# Nanobody edits against a LytR/AlgR family response regulator

The target is a LytR/AlgR family response regulator transcription factor from Bacteroidota.

Target sequence: MIRINLNEISYIESLSDYLKIHTSSNPVVIRETISNIEKELPDSKFIRTHRSFIVSLAALESYTNEYLEVKGKAIPISRSYKSSVLEKLEKWSVQ

Starting nanobody, numbered sequentially along the chain: QVQLQESGGGLVQAGGSLRLSCAASGNTFSLFAHGWYRQAPGKEREFVAAIDTDGDPIYADSVKGRFTISRDNAKNTVYLQMNSLKPEDTAVYYCASENKRYWGQGTQVTVSS

Predicted starting complex, target first:
């Protein structure tokens, strides 16, 4: 089991049977499903935007109805996740 | 809706090479990682290679050093260059996208001794 500082995670990308965990330093590749890793992450700090992506709210730079911006990369929001994403972004934008 | 179509399979002698292509429909190709799987008769479908949105690849240990995955976002196409082919590489090869949501029909690769 790899121990990763949650504060360093920017987003997680599904890569077939693997996950690429993008961090503030080098990315980490693990053999795990995105659904399983989602269960291990604090719901208050991470948001599932797509069957292929999880985003750290601490790393979120901006967003639109279609994308979240993280580390200069546009991360898509799928239709099936849009309602949950909008709910979390409302809470995120409370300053 | 994404459609994936593999091509480039065939019969080749051991030690030979083949290049597989997977053409994707639509305009979302560049947003996702893509991968190749294979399935031999009587066996489970197994991971071969994947390439992320930055073009960084990963490989199954059994193909590392012999296979190269690449992508061309302008052509909406993923490639698998297969060198030093062995009879145990014989399988139907499938491309997959969006965390295995979409699959191609498969292309047969047969490696004879």
């Amino acid at each position: 089991m790899i121990r990763i500082n949650l504060n360093e995670i920017s987003y997680i990308e599904s890569l077939s049977d693997y996950l690429k965990i993008h961090t503030s330093s080098n990315p980490v590749v693990i053999r795990e499903t995105i659904s399983n890793i989602e269960k291990e992450l604090p719901d208050s700090k991470f948001i599932r935007t797509h069957r292929s992506f999880i985003v750290s709210l601490a790393a979120l730079e901006s967003y639109t109805n279609e994308y979240l911006e993280v580390k200069g990369k546009a991360i898509p929001i799928s239709r099936s996740y849009k309602s949950s994403v909008l709910e979390k972004l409302e809470k995120w934008s409370v300053q | 809706q994404v459609q994936l179509q593999e091509s480039g399979g065939g019969l080749v002698q051991a030690g030979g090479s083949l290049r597989l292509s997977c053409a994707a429909s639509g305009n979302t190709f560049s947003l996702f990682a893509h991968g190749w799987y294979r399935q031999a008769p009587g066996k489970e479908r197994e991971f071969v290679a994947a390439i992320d949105t930055d073009g960084d690849p990963i490989y199954a240990d059994s193909v590392k050093g012999r296979f190269t995955i690449s992508r061309d976002n302008a052509k909406n196409t993923v490639y698998l260059q297969m060198n030093s082919l062995k009879p145990e590489d014989t399988a139907v090869y499938y491309c997959a996208s969006e965390n295995k949501r979409y699959w191609g029909q498969g292309t047969q690769v047969t490696v004879s001794s």

All structures and binding outcomes here are computed predictions, and none has been measured in an experiment.

## L31E, T53M and R101D

With L31E, T53M and R101D, predicted affinity is lower than for the starting nanobody, which remains the baseline. Before the edits, binder Leu31 rests against target Tyr67, binder Thr53 hydrogen-bonds to target Glu13 and Lys73, and binder Arg101 lies against target Arg51. The candidate cannot be placed reliably on the target. Losing the threonine hydroxyl is one plausible cost, but the three effects cannot be separated.

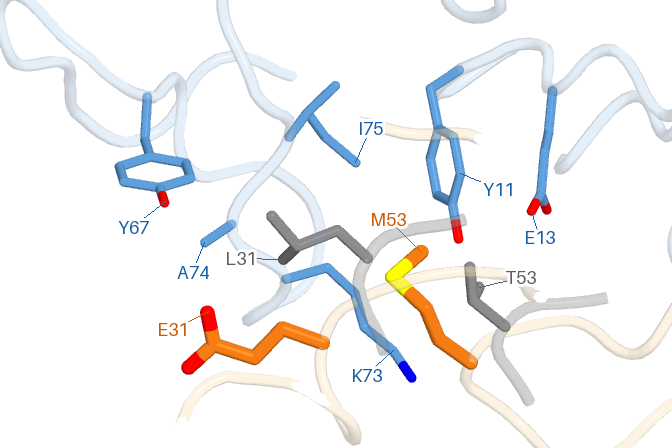
T53M and L31E near target Glu13, Tyr67 and Lys73, with old side chains gray, new ones orange and target residues blue. The close-ups each come from a single predicted structure, whose polar contacts are dashed; only those that persist from model to model count as bonds in the text.

## A50P, I51Y and D54E

The combination of A50P, I51Y and D54E is computed to be strongly unfavorable. In the baseline's CDR2, Ala50 sits against target Leu15, Ile51 only grazes it, and Asp54 forms a salt bridge with target Lys73. The new contacts are uncertain. Glutamate keeps the charge, so the cause may be its extra length, a backbone distorted by proline, or the bulk of tyrosine.

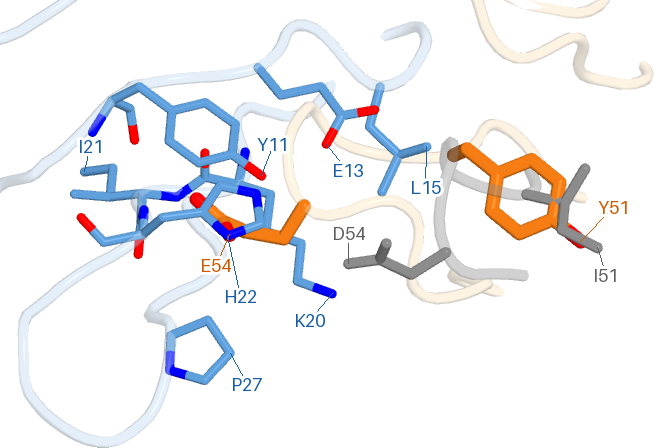
D54E and I51Y overlaid on the baseline pose, near target Glu13, Leu15 and Lys20.

## D52N and D54P

D52N and D54P make the modelled interaction much weaker. Binder Asp52 contacts target Leu15 and pairs with target Lys20, although it also lies close to the like charge of target Glu13. The edits remove both this charge and the one that pairs with target Lys73, and no dependable binding geometry emerges. Any relief from repulsion may be outweighed by the lost salt bridges or by proline's constraint on CDR2.

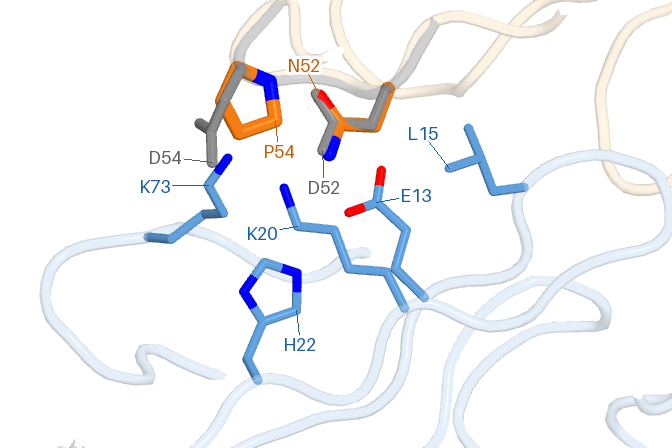
D52N and D54P superimposed on the baseline pose, with target Glu13, Lys20 and Lys73.

## D54T and K100Y

Together, D54T and K100Y are expected to reduce affinity. Each removes one side of a salt bridge: binder Asp54 pairs with target Lys73, and binder Lys100, in CDR3, with target Asp17. The candidate's placement is unresolved, but neutral side chains cannot reproduce either ion pair, which may account for the loss.

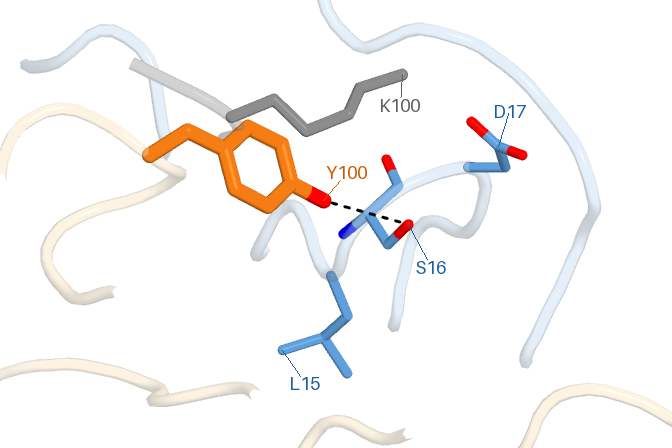
K100Y beside target Leu15, Ser16 and Asp17.

## G35Y, I51F and D52E

After G35Y, I51F and D52E, the modelled interface deteriorates sharply. Binder Gly35 in CDR1 and Ile51 in CDR2 make only glancing contact with target Ser16 and Leu15, respectively. There is no trustworthy arrangement of the candidate to inspect. The two aromatic rings could crowd the nanobody's own fold, while glutamate at binder position 52 would keep a negative charge near target Glu13.

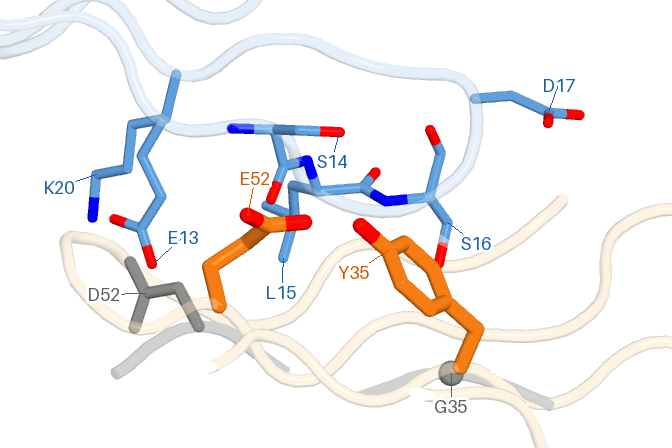
D52E and G35Y placed on the baseline pose, near target Glu13, Ser16 and Lys20.

## I58Y and N99R

Pairing I58Y with N99R is computed to be unfavorable. Binder Ile58 lies against target Leu15 and Tyr18, while binder Asn99 hydrogen-bonds to target Ser14 and the backbone of target Arg51. Where the replacements would sit is unclear. A long, positive arginine might fit poorly next to target Arg51, though the tyrosine could also contribute.

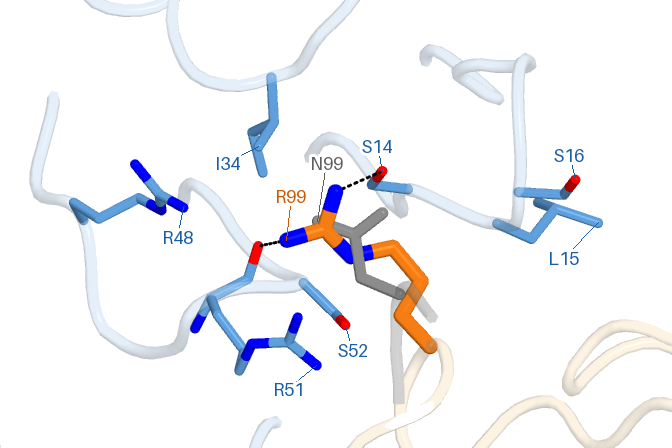
N99R with target Ser14, Arg48 and Arg51.

## H34Q, I51E and D56Q

The candidate carrying H34Q, I51E and D56Q has lower predicted affinity. Binder His34 and Ile51 hardly reach the target, whereas binder Asp56 makes a salt bridge with target Lys20. The model does not settle on a binding mode. Possible costs include neutralizing that aspartate and putting a charge at binder position 51, which usually faces into a nanobody's core.

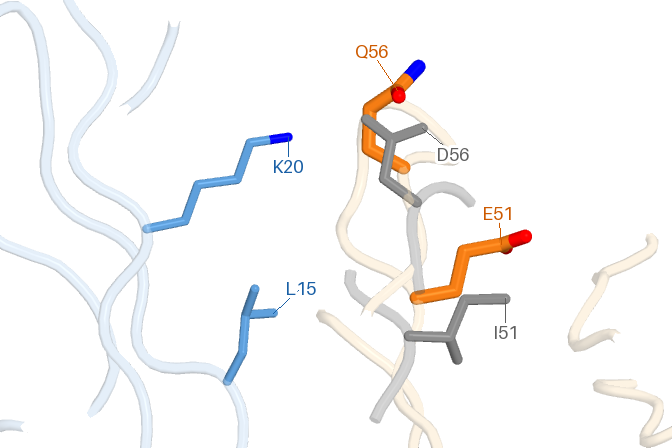
D56Q and I51E near target Leu15 and Lys20.

## T53V and E98K

With T53V and E98K, the modelled interaction gets far weaker. Valine resembles binder Thr53 in shape but has no hydroxyl to offer target Glu13 and Lys73. Binder Glu98 hydrogen-bonds through its backbone to target Arg51, so lysine there could bring two positive charges together. Both explanations rest on the baseline, because the candidate's own contacts cannot be assigned.

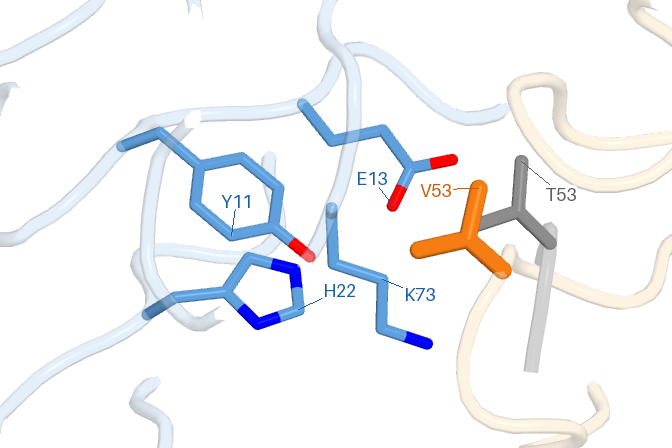
T53V among target Tyr11, Glu13, His22 and Lys73.

## D52W and D56A

D52W and D56A are expected to enhance affinity, and this candidate becomes the baseline. Binder Trp52 gives up the aspartate's salt bridge and spreads across target Glu13, Ser14, Leu15, Tyr18, Leu19, Lys20 and Val29. Its broad, neutral ring probably suits this patch of strands by covering nonpolar surface and removing a repulsion with target Glu13.

Binder Ala56 scarcely reaches target Lys20, but binder Asp54 switches to that lysine from target Lys73. Binder Asn99 gains a hydrogen bond to the backbone of target Ser16, while binder Ile58 leaves target Leu15 and binder Glu98 loses its backbone bond to target Arg51. Tryptophan looks like the main contributor, although neither edit is tested alone.

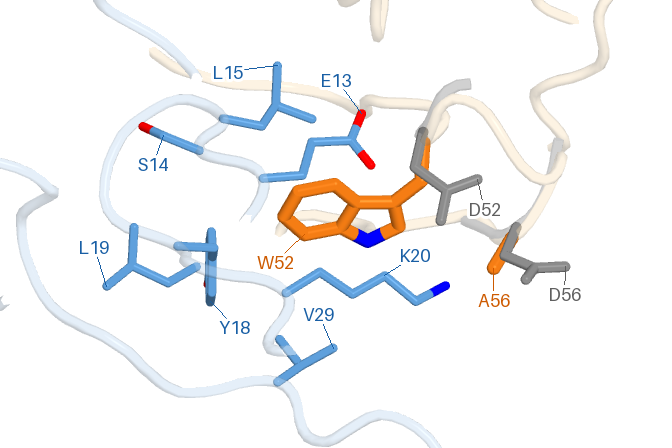
D52W and D56A with target Glu13, Leu15, Tyr18, Lys20 and Val29.

## W52D and N99D

For W52D with N99D, predicted affinity is much lower than for the new baseline. The first edit removes the tryptophan's broad coverage. The second puts a charge on a CDR3 residue that hydrogen-bonds to target Ser14 and the backbone of target Ser16. No reliable complex is predicted, but losing the ring and asparagine's hydrogen-bond donor could each matter.

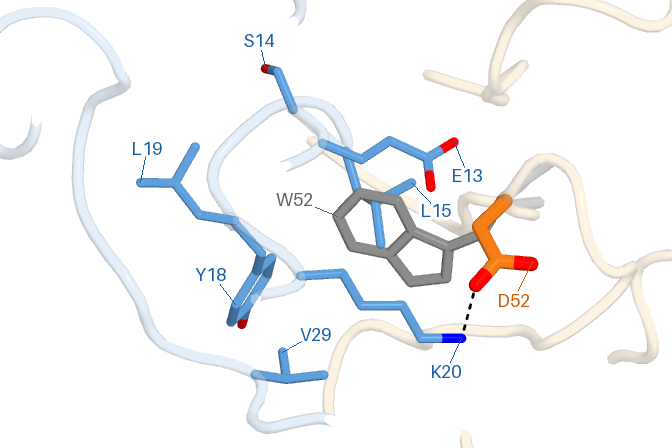
W52D near target Glu13, Leu15, Tyr18 and Lys20.

## A33L and E98V

A33L plus E98V is computed to be highly unfavorable. Binder Ala33, in CDR1, touches target Leu15, and binder Glu98 only skims target His50, Arg51 and Ser52. These modest contacts do not explain so large a loss, and the candidate's orientation is too uncertain to help.

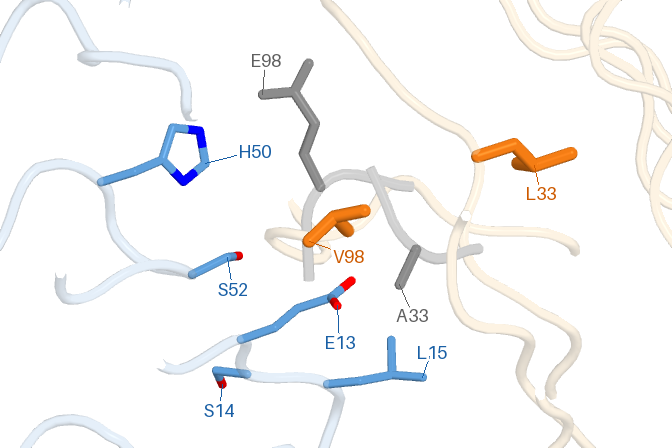
E98V and A33L mapped onto the baseline pose, near target Leu15, His50 and Ser52.

## F32I, T53L and D54K

Under F32I, T53L and D54K, the modelled interface deteriorates greatly. In the baseline, binder Phe32 nestles against target His50, Phe53 and Pro76, binder Thr53 hydrogen-bonds to target Glu13, and binder Asp54 pairs with target Lys20. The candidate has no well-defined fit. Each edit plausibly hurts, since they remove an aromatic ring, remove a hydroxyl and turn an attractive charge into a repulsive one.

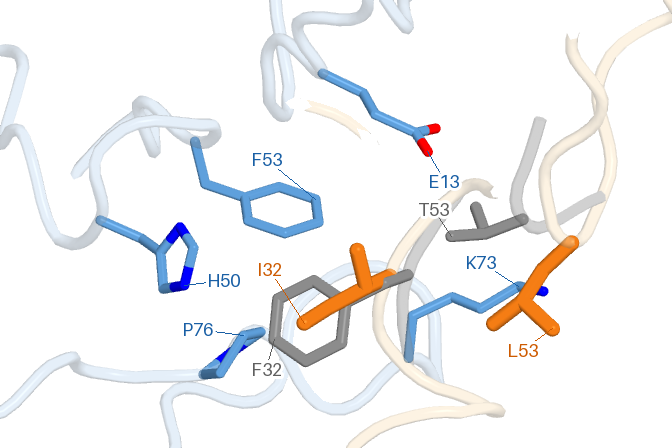
F32I and T53L overlaid on the baseline pose, with target Glu13, His50, Phe53 and Pro76.

## A33P, W52Y and T53I

Combining A33P, W52Y and T53I is expected to reduce affinity substantially. The resulting contacts are unknown. Tyrosine keeps binder position 52 aromatic but may cover less of the target's strands, isoleucine cannot make the side-chain hydrogen bond to target Glu13, and proline may disturb CDR1 beside target Leu15. The result therefore does not show whether tyrosine alone could replace tryptophan.

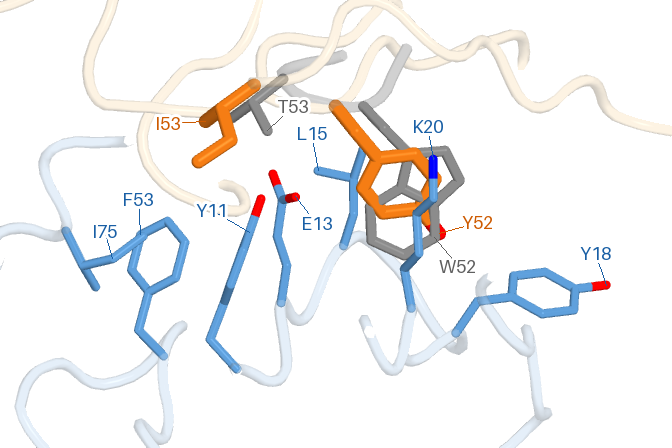
W52Y and T53I beside target Glu13, Leu15, Tyr18 and Lys20.

## A33I, I58F and E98Y

With A33I, I58F and E98Y, the modelled interaction gets weaker. Binder Ile33 keeps alanine's contact with target Leu15, and binder Phe58 reaches that leucine as well as target Tyr18. Binder Tyr98 finds no consistent partner.

Elsewhere, binder Thr53 and Asp54 gain contacts with target Phe53 and His22, respectively. However, binder Phe32 leaves target His50 and Phe53, and binder Trp52 leaves target Leu19. The larger side chains may shift the nanobody enough to loosen its existing aromatic packing.

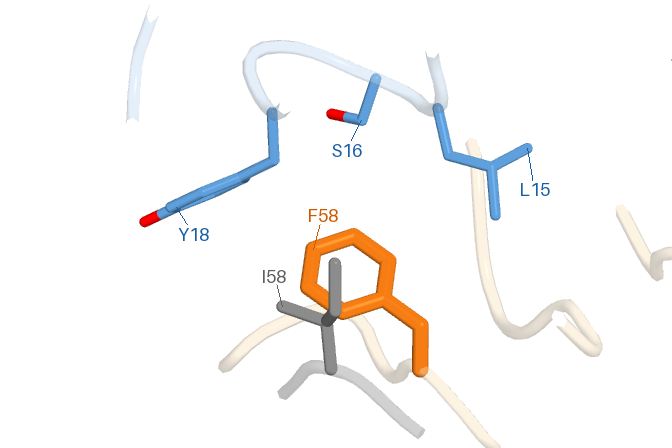
I58F with target Leu15, Ser16 and Tyr18.

## A33Y, D54G and R101Q

A33Y, D54G and R101Q leave predicted affinity far lower. Glycine removes the binder Asp54 salt bridge to target Lys20, glutamine replaces the arginine lying against target Arg51, and tyrosine adds bulk beside target Leu15. No convincing placement is found. Every candidate that replaces binder Ala33 fares worse, which suggests limited room there, though each also carries other edits.

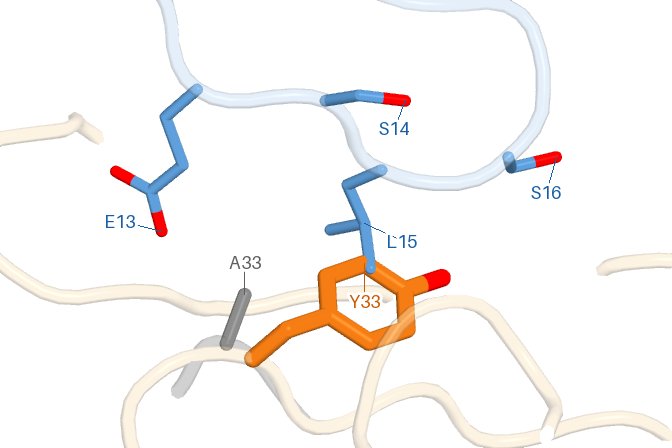
A33Y superimposed on the baseline pose, beside target Glu13, Ser14, Leu15 and Ser16.

## W52D and K100G

When W52D is combined with K100G, the modelled interface deteriorates severely. Binder Lys100 has no stable target partner in this baseline, so the obvious loss is the tryptophan's packing. The candidate's geometry is undetermined, and glycine might also loosen CDR3. Still, both candidates that restore binder Asp52 suffer large losses, supporting the inference that the ring matters.

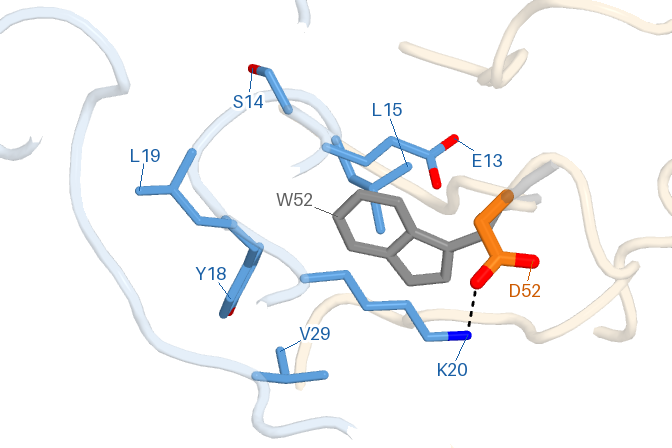
W52D among target Glu13, Leu15, Lys20 and Val29.

## A56D and R101E

A56D together with R101E is computed to be favorable, and both edits enter the baseline. Restoring binder Asp56 recovers its salt bridge with target Lys20, suggesting that the earlier alanine was not needed for the gain seen with D52W. Binder Glu101 stays against target Arg51, as the arginine did, and adds a salt bridge. Both edits set an acid opposite a basic target residue, a likely reason for the gain, though their shares are unknown.

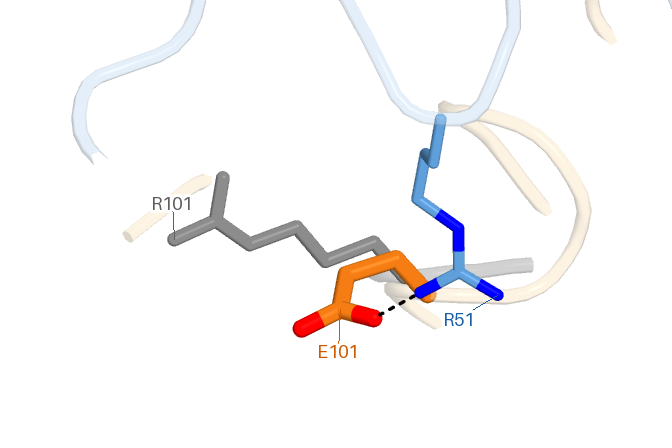
R101E next to target Arg51.

## L31I, I58F and N99Y

With L31I, I58F and N99Y, the modelled interface improves, and all three edits are kept. Binder Ile31 contacts target Pro76, just as leucine does in the baseline. Binder Phe58 retains target Tyr18 and extends to target Val29. Binder Tyr99 has no lasting target contact, giving up asparagine's hydrogen bonds to target Ser14 and Ser16 and its packing against target Leu15.

In the binder's framework, Tyr37 now meets target Ser16 and hydrogen-bonds to target Asp17, while Phe47 meets target Tyr18. Binder Phe32 loses target Pro76, and binder Ala33 and Ala50 lose target Leu15. The gain may come from this overall reseating. I58F also appears in a candidate with lower predicted affinity, so it cannot take the credit alone.

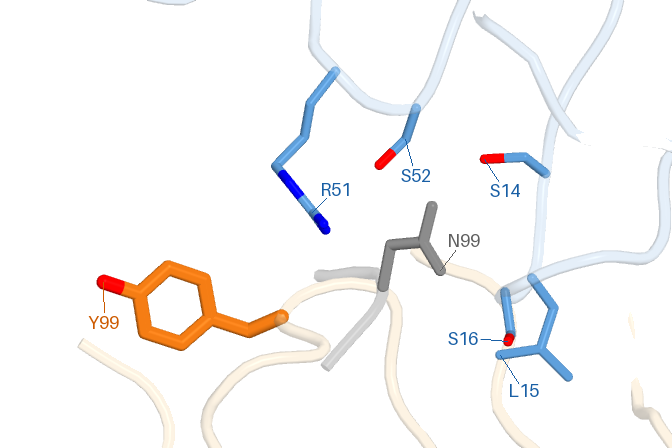
N99Y near target Ser14, Ser16, Arg51 and Ser52.

## D52W, R101E, L31I, I58F and N99Y together

The best design overall carries these five changes from the start. Its predicted affinity is much higher than the starting nanobody's, and its interface is modelled with moderate confidence.

Final sequence: QVQLQESGGGLVQAGGSLRLSCAASGNTFSIFAHGWYRQAPGKEREFVAAIWTDGDPFYADSVKGRFTISRDNAKNTVYLQMNSLKPEDTAVYYCASEYKEYWGQGTQVTVSS

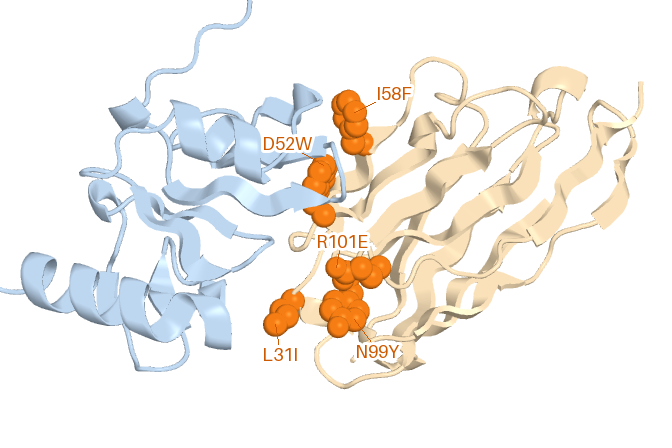
The whole final complex, with the target pale blue, the binder pale orange and side chains that differ from the start as orange spheres.

The predictions favor a binder that covers this target's exposed strands with aromatic side chains. Binder Trp52 spans the patch around target Leu15, Tyr18 and Lys20, binder Phe58 and Phe47 meet target Tyr18, and binder Phe32 lies against target His50 and Phe53.

Around these rings, the predictions favor matched polar groups. Binder Thr53 hydrogen-bonds to target Glu13 and Lys73, and binder Tyr37 to target Asp17. Acids at binder positions 54 and 56 pair with target Lys20, although the former also lies near the like charge of target Glu13. Binder Glu98 and Glu101 pair with target Arg51, and in the final model the former also hydrogen-bonds to target Ser52 and the backbone of target Ser16. The hydrogen bonds of binder Asn99 appear dispensable in this setting.

The changes to avoid in the binder are an acid at position 52, a nonpolar replacement for Thr53, a bulky residue or proline in place of Ala33, and replacement of Asp54 or Glu98. Because every candidate combines edits, these are predicted trends and not isolated effects of single residues.